Biochemist: Let's take the co-chaperone DjlA N-terminal domain-containing protein from a Bacteroidales bacterium, and a minibinder of 82 residues set against it.
Target sequence: MANFNQQLVALTLATLRADGKVDAAEVEVIKRVAADLECDATKTTQLLLAENEKQVKCTDIRTYIAEVGKTVENREDKQLIMEACIQVALADKALNTKEVAVLLMVCQALECGLERFICDIAIFAQNDRDIKIDGSDAIFDEDEIIEVEN
Starting binder sequence: NFKAFSEKEFKEIFKEYKDFAKEVIKKIKKRIFSLIFEIEELEEELKEENDEEIAEEIEELKREAKAYLKIYLLLKKFVKQN

Folding the sequences together gives this model.
């Protein structure tokens, strides 16, 4: 509870940093998500600056994400933060493998169940018309299971 | 300004999370098959009774299935990067 705003900001910011620069429009998405979760706007702005400083100096962002996620003990807070990270990742018009990698890290750090994670992604992805998929992949690769020895 | 993760960091992440991503892929496939089955059942009901609520539910389920398919294909790409 007392740390929820910091935890939310830390993990959503890490998600935005996955594949490029975080611009002002993307930071505003975090502020909107935090406001929707009743976080104080002034505090959220202060936390964005503070957490960015930590992340820029961080030598291992995976450890940073794991340590923040471990501090989230309340099950509802875990779910709200996971949803926020998914919303933020999908708000920038394209979901790519780097953003998926960070979402998987967050999911594991928060110890979210896979069923919940999958449902959350699908709910938010239904509204994202800009998700880009390479045209080379088949809809279902039934042969993948049979062939697979890597 | 805000710093992106390095390409070296992502190479390590792709290797580390490959098996976890494969678990997610399995569950998504199961979910998609379940949605397809539910859609087919509702389509049979629609043949017996032309009901706008049933037609709307079918379209909702199709949108959900398409969302899962987008994520499935992206996770397949994630797994293939190593």
């Amino acid at each position: 509870m007392a740390n929820f705003n910091q935890q939310l900001v830390a993990l959503t910011l890490a998600t935005l940093r996955a594949d490029g620069k975080v611009d002002a429009a993307e930071v505003e998405v975090i502020k909107r998500v935090a406001a929707d979760l009743e976080c104080d706007a002034t505090k959220t702005t202060q936390l964005l600056l503070a957490e960015n400083e930590k992340q820029v100096k961080c030598t291992d962002i995976r450890t940073y994400i794991a340590e923040v996620g471990k501090t989230v003990e309340n099950r509802e807070d875990k779910q709200l933060i996971m949803e926020a990270c998914i919303q933020v990742a999908l708000a920038d018009k394209a979901l790519n493998t780097k953003e998926v990698a960070v979402l998987l890290m967050v999911c594991q750090a928060l110890e979210c169940g896979l069923e919940r994670f999958i449902c959350d992604i699908a709910i938010f992805a239904q509204n994202d018309r800009d998700i880009k998929i390479d045209g080379s992949d088949a809809i279902f690769d039934e042969d993948e299971i049979i062939e697979v020895e890597n | 300004n805000f710093k992106a993760f390095s390409e070296k960091e992502f190479k390590e992440i792709f290797k580390e999370y490959k098996d976890f991503a494969k678990e997610v892929i399995k569950k998504i496939k199961k979910r998609i098959f379940s949605l397809i089955f539910e859609i087919e059942e509702l389509e049979e009901e629609l043949k017996e009774e032309n009901d706008e609520e049933i037609a709307e539910e079918i379209e909702e389920l199709k949108r959900e299935a398409k969302a899962y398919l987008k994520i499935y294909l992206l996770l397949k790409k994630f797994v293939k990067q190593n």
How does the starting design sit?

Structural biologist: As a prediction, like everything here: the structures and the verdicts on binding all come from computation, and nothing has been measured. The binder lays an N-terminal loop and two helices on the target. Its Phe5, Phe10 and Phe14 cover the target's Ala18 and Ala101, while Leu74 on helix 2 packs among the target's Leu95, Thr97 and Val100. Charged pairs surround this greasy core: binder Glu12 and Glu16 with the target's Arg62, and binder Lys77 with the target's Asp134. This is our first reference.

Biochemist: Start on helix 2, with R63M and K80Y together. What happens?

Structural biologist: The calculation sees almost no difference, so the reference stays. Arg63 only grazes the target's Gln126, and Met63 grazes Gln126 and Arg129. Position 80 has no steady contact either way. Gln81 loses its hydrogen bond to the target's Thr97, at no clear predicted cost. Probably neither substituted position had much to gain or lose.

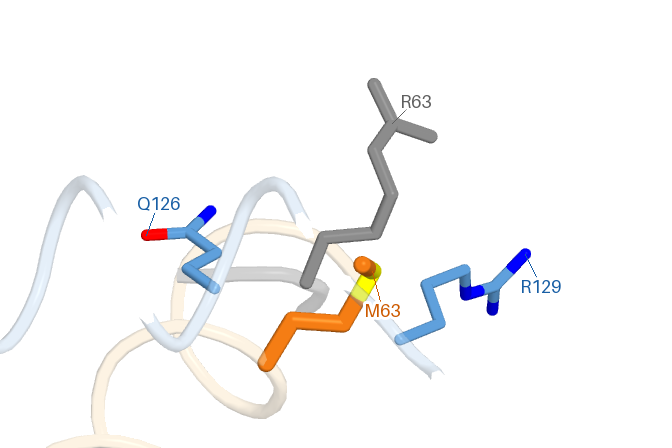
Close-up of R63M, with the old side chain gray, the new one orange and the target's Gln126 and Arg129 blue. The close-ups each come from a single predicted structure, whose polar contacts are dashed; some don't hold up in repeat predictions, and the text doesn't count them.

Biochemist: Next, E12Q and Y17Q on helix 1, with L75D on helix 2.

Structural biologist: This design is predicted to bind far worse, and the reference is kept. In the reference, Glu12 pairs with the target's Arg62, Tyr17 packs on Leu104 and Met105 and hydrogen-bonds to Gln108, and Leu75 lies near Val100. The new complex has no reliable model, so its contacts can't be read. Losing a charge, an aromatic ring and an apolar side chain could each hurt, but the trio can't be separated.

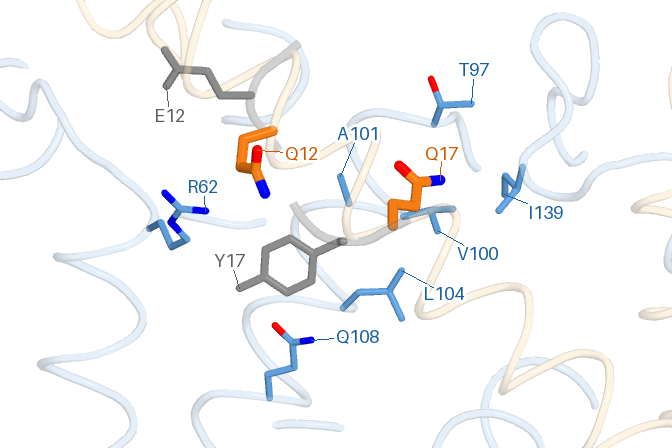
Close-up of Y17Q and E12Q beside the target's Arg62, Leu104 and Gln108.

Biochemist: Now F2N in the N-terminal loop, A67V on helix 2 and Q81E near the C-terminus.

Structural biologist: Disfavored by the calculation, so nothing carries forward. Phe2 had packed on the target's Leu13, Arg17, Val22 and Val27, Ala67 on Ala122 and Gln126, and Gln81 had bonded to Thr97. The new pose is too uncertain to show what replaces them, or which substitution is to blame.

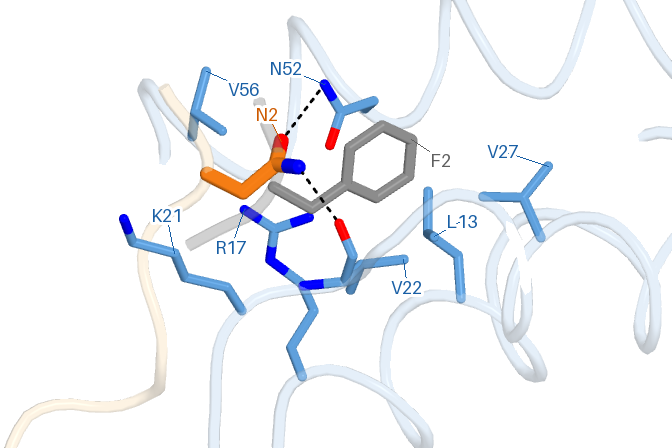
Close-up of F2N beside the target's Leu13, Arg17, Val22 and Val27.

Biochemist: Then take A67V alone.

Structural biologist: By itself it is predicted to bind better, and Val67 joins the reference. It touches the same target residues as alanine did, Ala122 and Gln126. The likely benefit is a little more apolar surface against them.

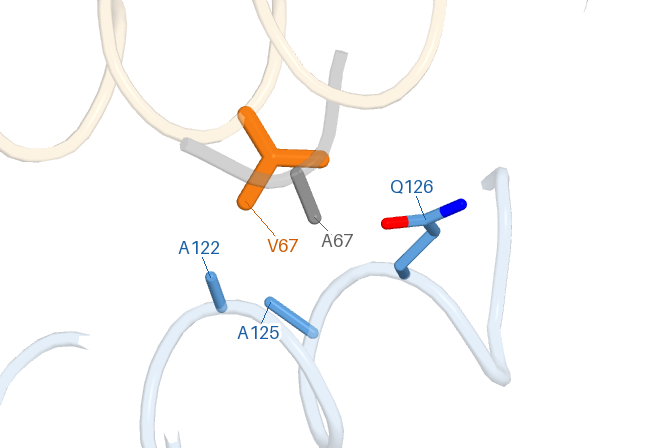
Close-up of A67V beside the target's Ala122, Ala125 and Gln126.

Biochemist: And F2N alone, on this new reference?

Structural biologist: It is predicted to bind worse, so Phe2 stays. Phe2 packs on the target's Arg17. Asn2 makes a hydrogen bond to Arg17 through its own backbone and packs on Lys21. Contact isn't lost, then, but a small polar side chain probably covers the surface less well than an aromatic ring.

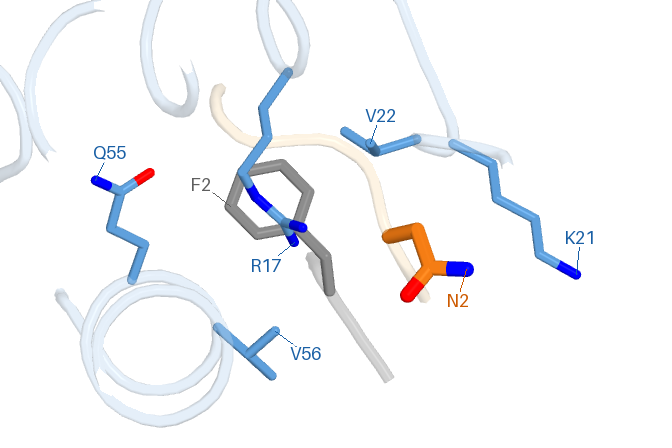
Close-up of F2N beside the target's Arg17, Lys21 and Val22.

Biochemist: Try the loop and helix 1 together: F5I, Y17M and E23M.

Structural biologist: The prediction is roughly a tie, and the reference is unchanged. Phe5 packs on the target's Ala18 and Ile61; Ile5 keeps Ile61 and adds Arg17. Met17 still packs on Leu104, Met105 and Gln108 but gives up tyrosine's hydrogen bond. Met23 gains Leu114, while Glu12 loses its salt bridge with Arg62. Gains and losses seem to balance, perhaps because the new side chains are still large and apolar.

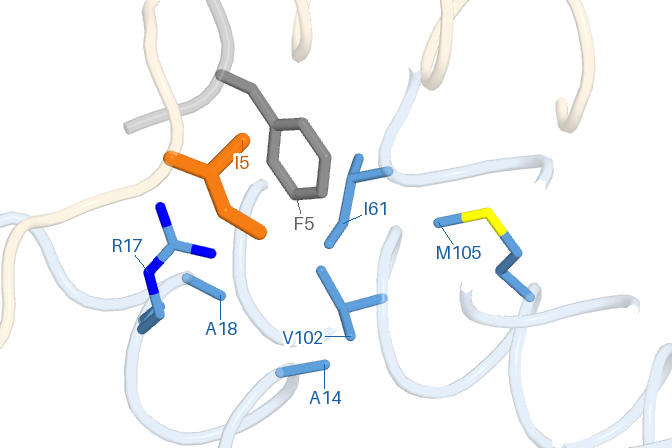
Close-up of F5I beside the target's Arg17, Ala18 and Ile61.

Biochemist: What about F5A, paired with L69F on helix 2?

Structural biologist: That design is predicted to bind worse and is set aside. Ala5 keeps the target's Ala18 but no longer packs on Ile61. Phe69 stays on Phe140 and adds Ile145. The smaller side chain at position 5 is a plausible cause, though the pair was not split.

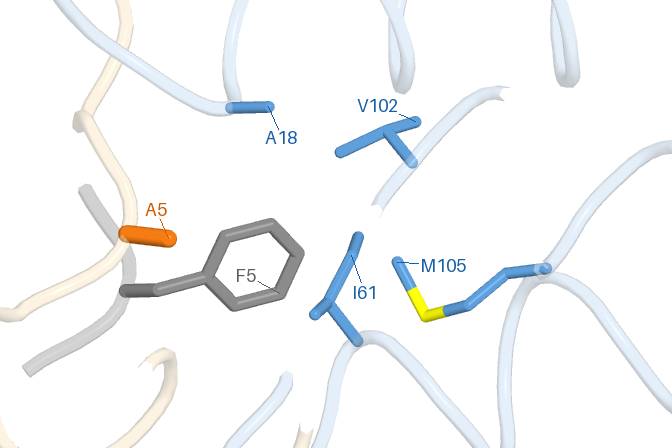
Close-up of F5A beside the target's Ala18, Ile61, Val102 and Met105.

Biochemist: Next come A4V in the loop, F33L on helix 1 and K77Y on helix 2.

Structural biologist: Strongly disfavored by the calculation; the reference holds. Ala4 and Phe33 make only light contacts in it, but Lys77 packs on the target's Thr97 and Gly135 and forms a salt bridge with Asp134. Tyrosine has no positive charge to offer Asp134, which may matter. With no dependable pose and three substitutions, that remains a suspicion.

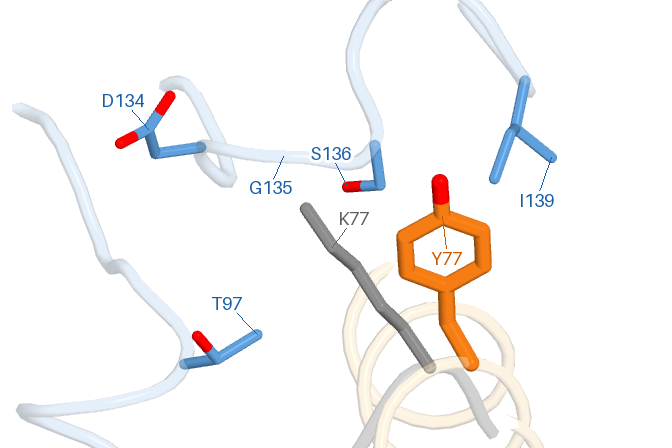
Close-up of K77Y beside the target's Thr97, Asp134 and Gly135.

Biochemist: Now three on helix 1: F20R, K29R and I36M.

Structural biologist: Again the predicted binding is far worse, and none is adopted. Phe20 packs on the target's Leu104, Cys107, Gln108 and Leu114. Lys29 just reaches Glu149, and Ile36 packs on Ile146. The model of the new complex can't be trusted in detail. A charged arginine in the largely apolar setting of Phe20 is a reasonable suspect, but not an isolated one.

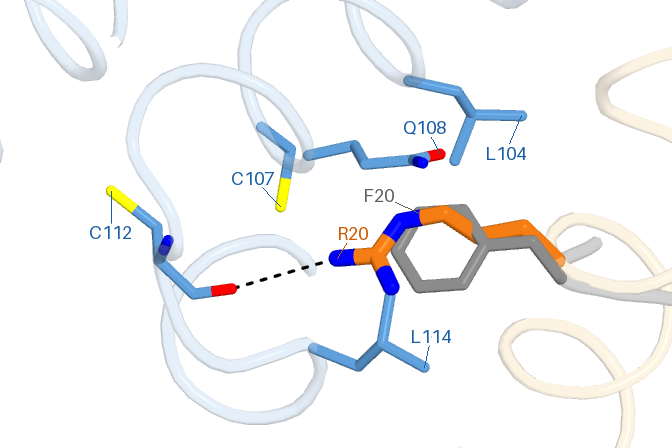
Close-up of F20R beside the target's Leu104, Cys107 and Leu114.

Biochemist: How do E12R, I28W and Y72L fare together?

Structural biologist: They are predicted to bind worse, so the reference keeps its own residues. Arg12 replaces a salt bridge with a positive charge close to the target's Arg62, and like charges repel. Trp28 actually gains Ile121 beside Ile118, and position 72 touches the target lightly in both designs. Elsewhere, Val67 loses Ala122 and Phe78 loses Thr97. The shares of blame are unknown.

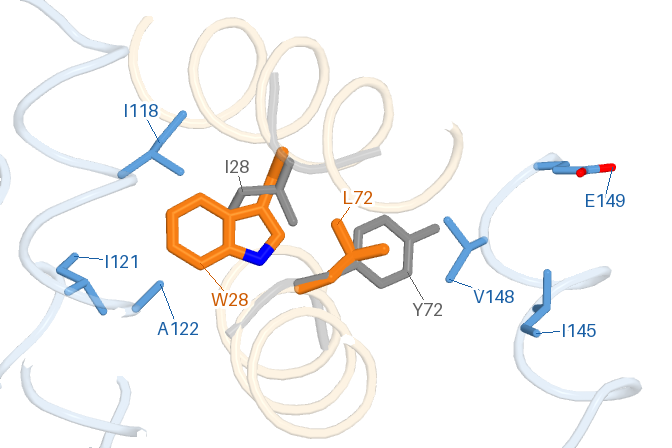
Close-up of I28W and Y72L beside the target's Ile118, Ile121, Val148 and Glu149.

Biochemist: Then F14W on helix 1 with K70M on helix 2.

Structural biologist: The calculation disfavors this pair heavily, and the reference stands. Phe14 packs on the target's Thr97 and Ala101. The Lys70 side chain hydrogen-bonds to the backbone of Ile131 and packs on Ile133 and Phe140. Methionine can't supply that hydrogen bond, and tryptophan is bulkier than phenylalanine. Either could contribute, but no confident pose shows how.

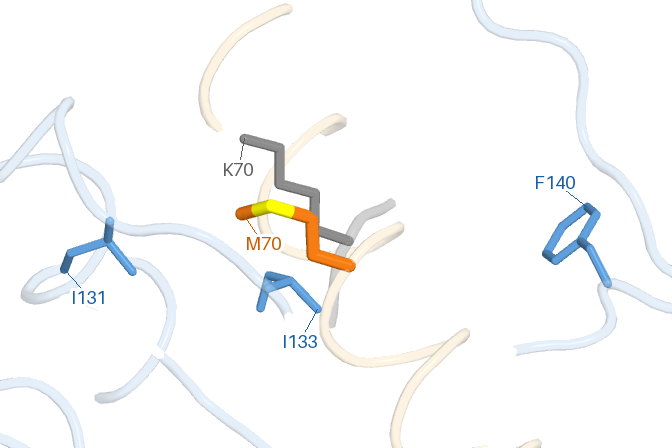
Close-up of K70M beside the target's Ile131, Ile133 and Phe140.

Biochemist: Position 14 again, as F14Y, with R63Y and K66L on helix 2?

Structural biologist: This design is predicted to bind better, and all three substitutions enter the reference. Tyr14 still packs on the target's Thr97 and now hydrogen-bonds to it, though it gives up Ala101. Tyr63 packs on Gln126 and Arg129, where Arg63 had no steady contact. Leu66 drops Lys66's contact with Glu142. The two tyrosines' added contacts may explain the gain, but no single substitution can claim it.

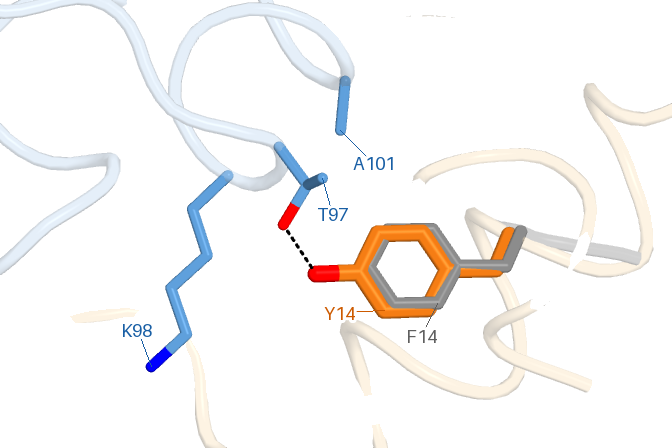
Close-up of F14Y beside the target's Thr97, Lys98 and Ala101.

Biochemist: Now F5Y in the loop with V24N on helix 1.

Structural biologist: Predicted to bind far worse, so both are dropped. Tyr5 looks good on paper: its side chain hydrogen-bonds to the backbone of the target's Ala14, and it still packs on Ala18 and Ile61. Asn24 keeps Leu114 but loses Ile118, and nearby Lys27 loses Leu114, Ile118 and its salt bridge with Glu115. A polar residue at 24 may weaken that apolar patch, yet the contacts don't fully explain so large a drop.

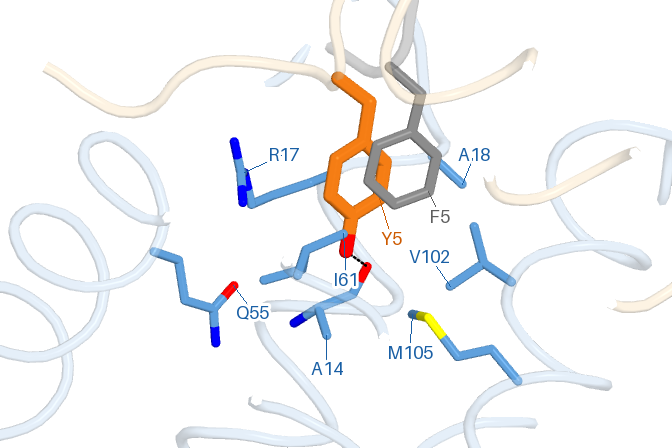
Close-up of F5Y beside the target's Ala14, Arg17, Ala18 and Ile61.

Biochemist: L74W, on its own?

Structural biologist: Far worse, by prediction, and here one substitution carries the whole effect. Leu74 packs on the target's Leu95, Asn96, Thr97, Val100, Ile133 and Asp134. Tryptophan is probably too large for a space already so well filled. No trustworthy pose emerges, and Leu74 stays.

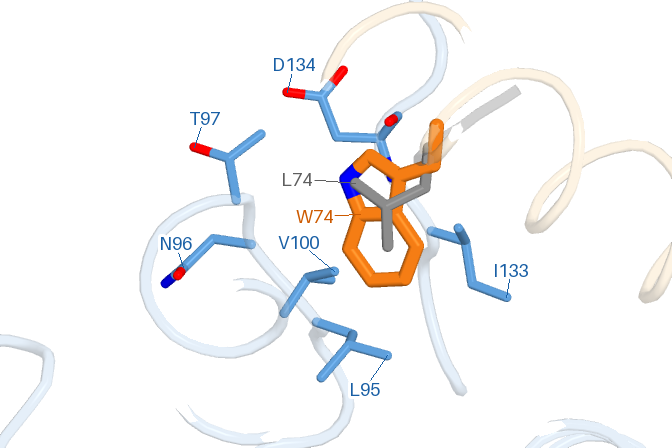
Close-up of L74W beside the target's Leu95, Thr97, Val100 and Ile133.

Biochemist: And Y68Q, also alone on helix 2?

Structural biologist: No real change is predicted, and the reference keeps its tyrosine. Tyr68 packs on the target's Ile118 and Ala122; Gln68 instead hydrogen-bonds through its side chain to the backbone of Ile118. That bond may make up for the lost packing.

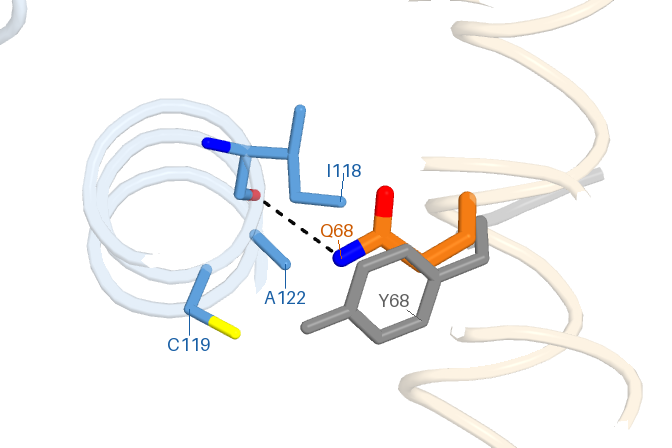
Close-up of Y68Q beside the target's Ile118, Cys119 and Ala122.

Biochemist: Next, K27F on helix 1 with I71L on helix 2.

Structural biologist: The calculation favors this design by a wide margin, and both substitutions are adopted. Phe27 gives up a salt bridge with the target's Glu115, and contacts with Leu114 and Ile118, but still packs on Glu115. Leu71 keeps Ile121 and Ala122 and adds Ile118 and Ile133. That wider apolar contact may help, though the pair was never separated.

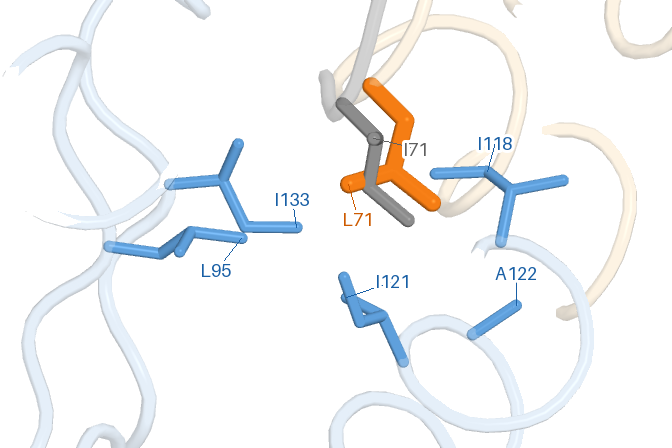
Close-up of I71L beside the target's Ile118, Ile121, Ala122 and Ile133.

Biochemist: Which design stands best overall?

Structural biologist: This last one, predicted to bind far better than the starting design. It carries F14Y, K27F, R63Y, K66L, A67V and I71L.
Final binder sequence: NFKAFSEKEFKEIYKEYKDFAKEVIKFIKKRIFSLIFEIEELEEELKEENDEEIAEEIEELKYEALVYLKLYLLLKKFVKQN

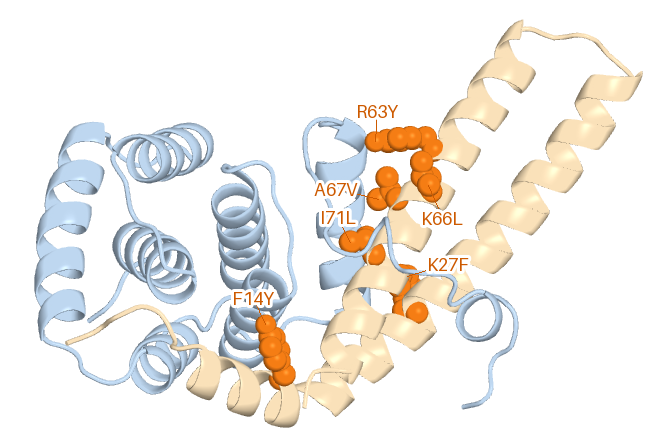
The whole final complex, with the target pale blue, the binder pale orange and the side chains that differ from the start shown as orange spheres.

Biochemist: So what does this target want from a binder?

Structural biologist: The predictions favor an apolar core with a few well-placed polar contacts. The clearest lessons come from single substitutions: keep phenylalanine rather than asparagine at 2, valine rather than alanine at 67, and leucine rather than tryptophan at 74. Position 68 accepts tyrosine or glutamine.

The rest is less certain, because substitutions came together. Position 5 seems to want a large apolar side chain: isoleucine was tolerated, alanine came with a loss, and tyrosine with a larger one. Tyrosine at 14, facing Thr97, and leucine at 71, facing Ile118 and Ile133, both belong to favored combinations. At 17, tyrosine or methionine looks safer than glutamine. It seems wise to avoid arginine at 20 and asparagine at 24, where the target is largely apolar.

For charge, lysine at 77 suits Asp134, and glutamate at 16 suits Arg62. Glutamate at 12 can lose its own bridge to Arg62 without a clear predicted penalty, but arginine there puts like charges together.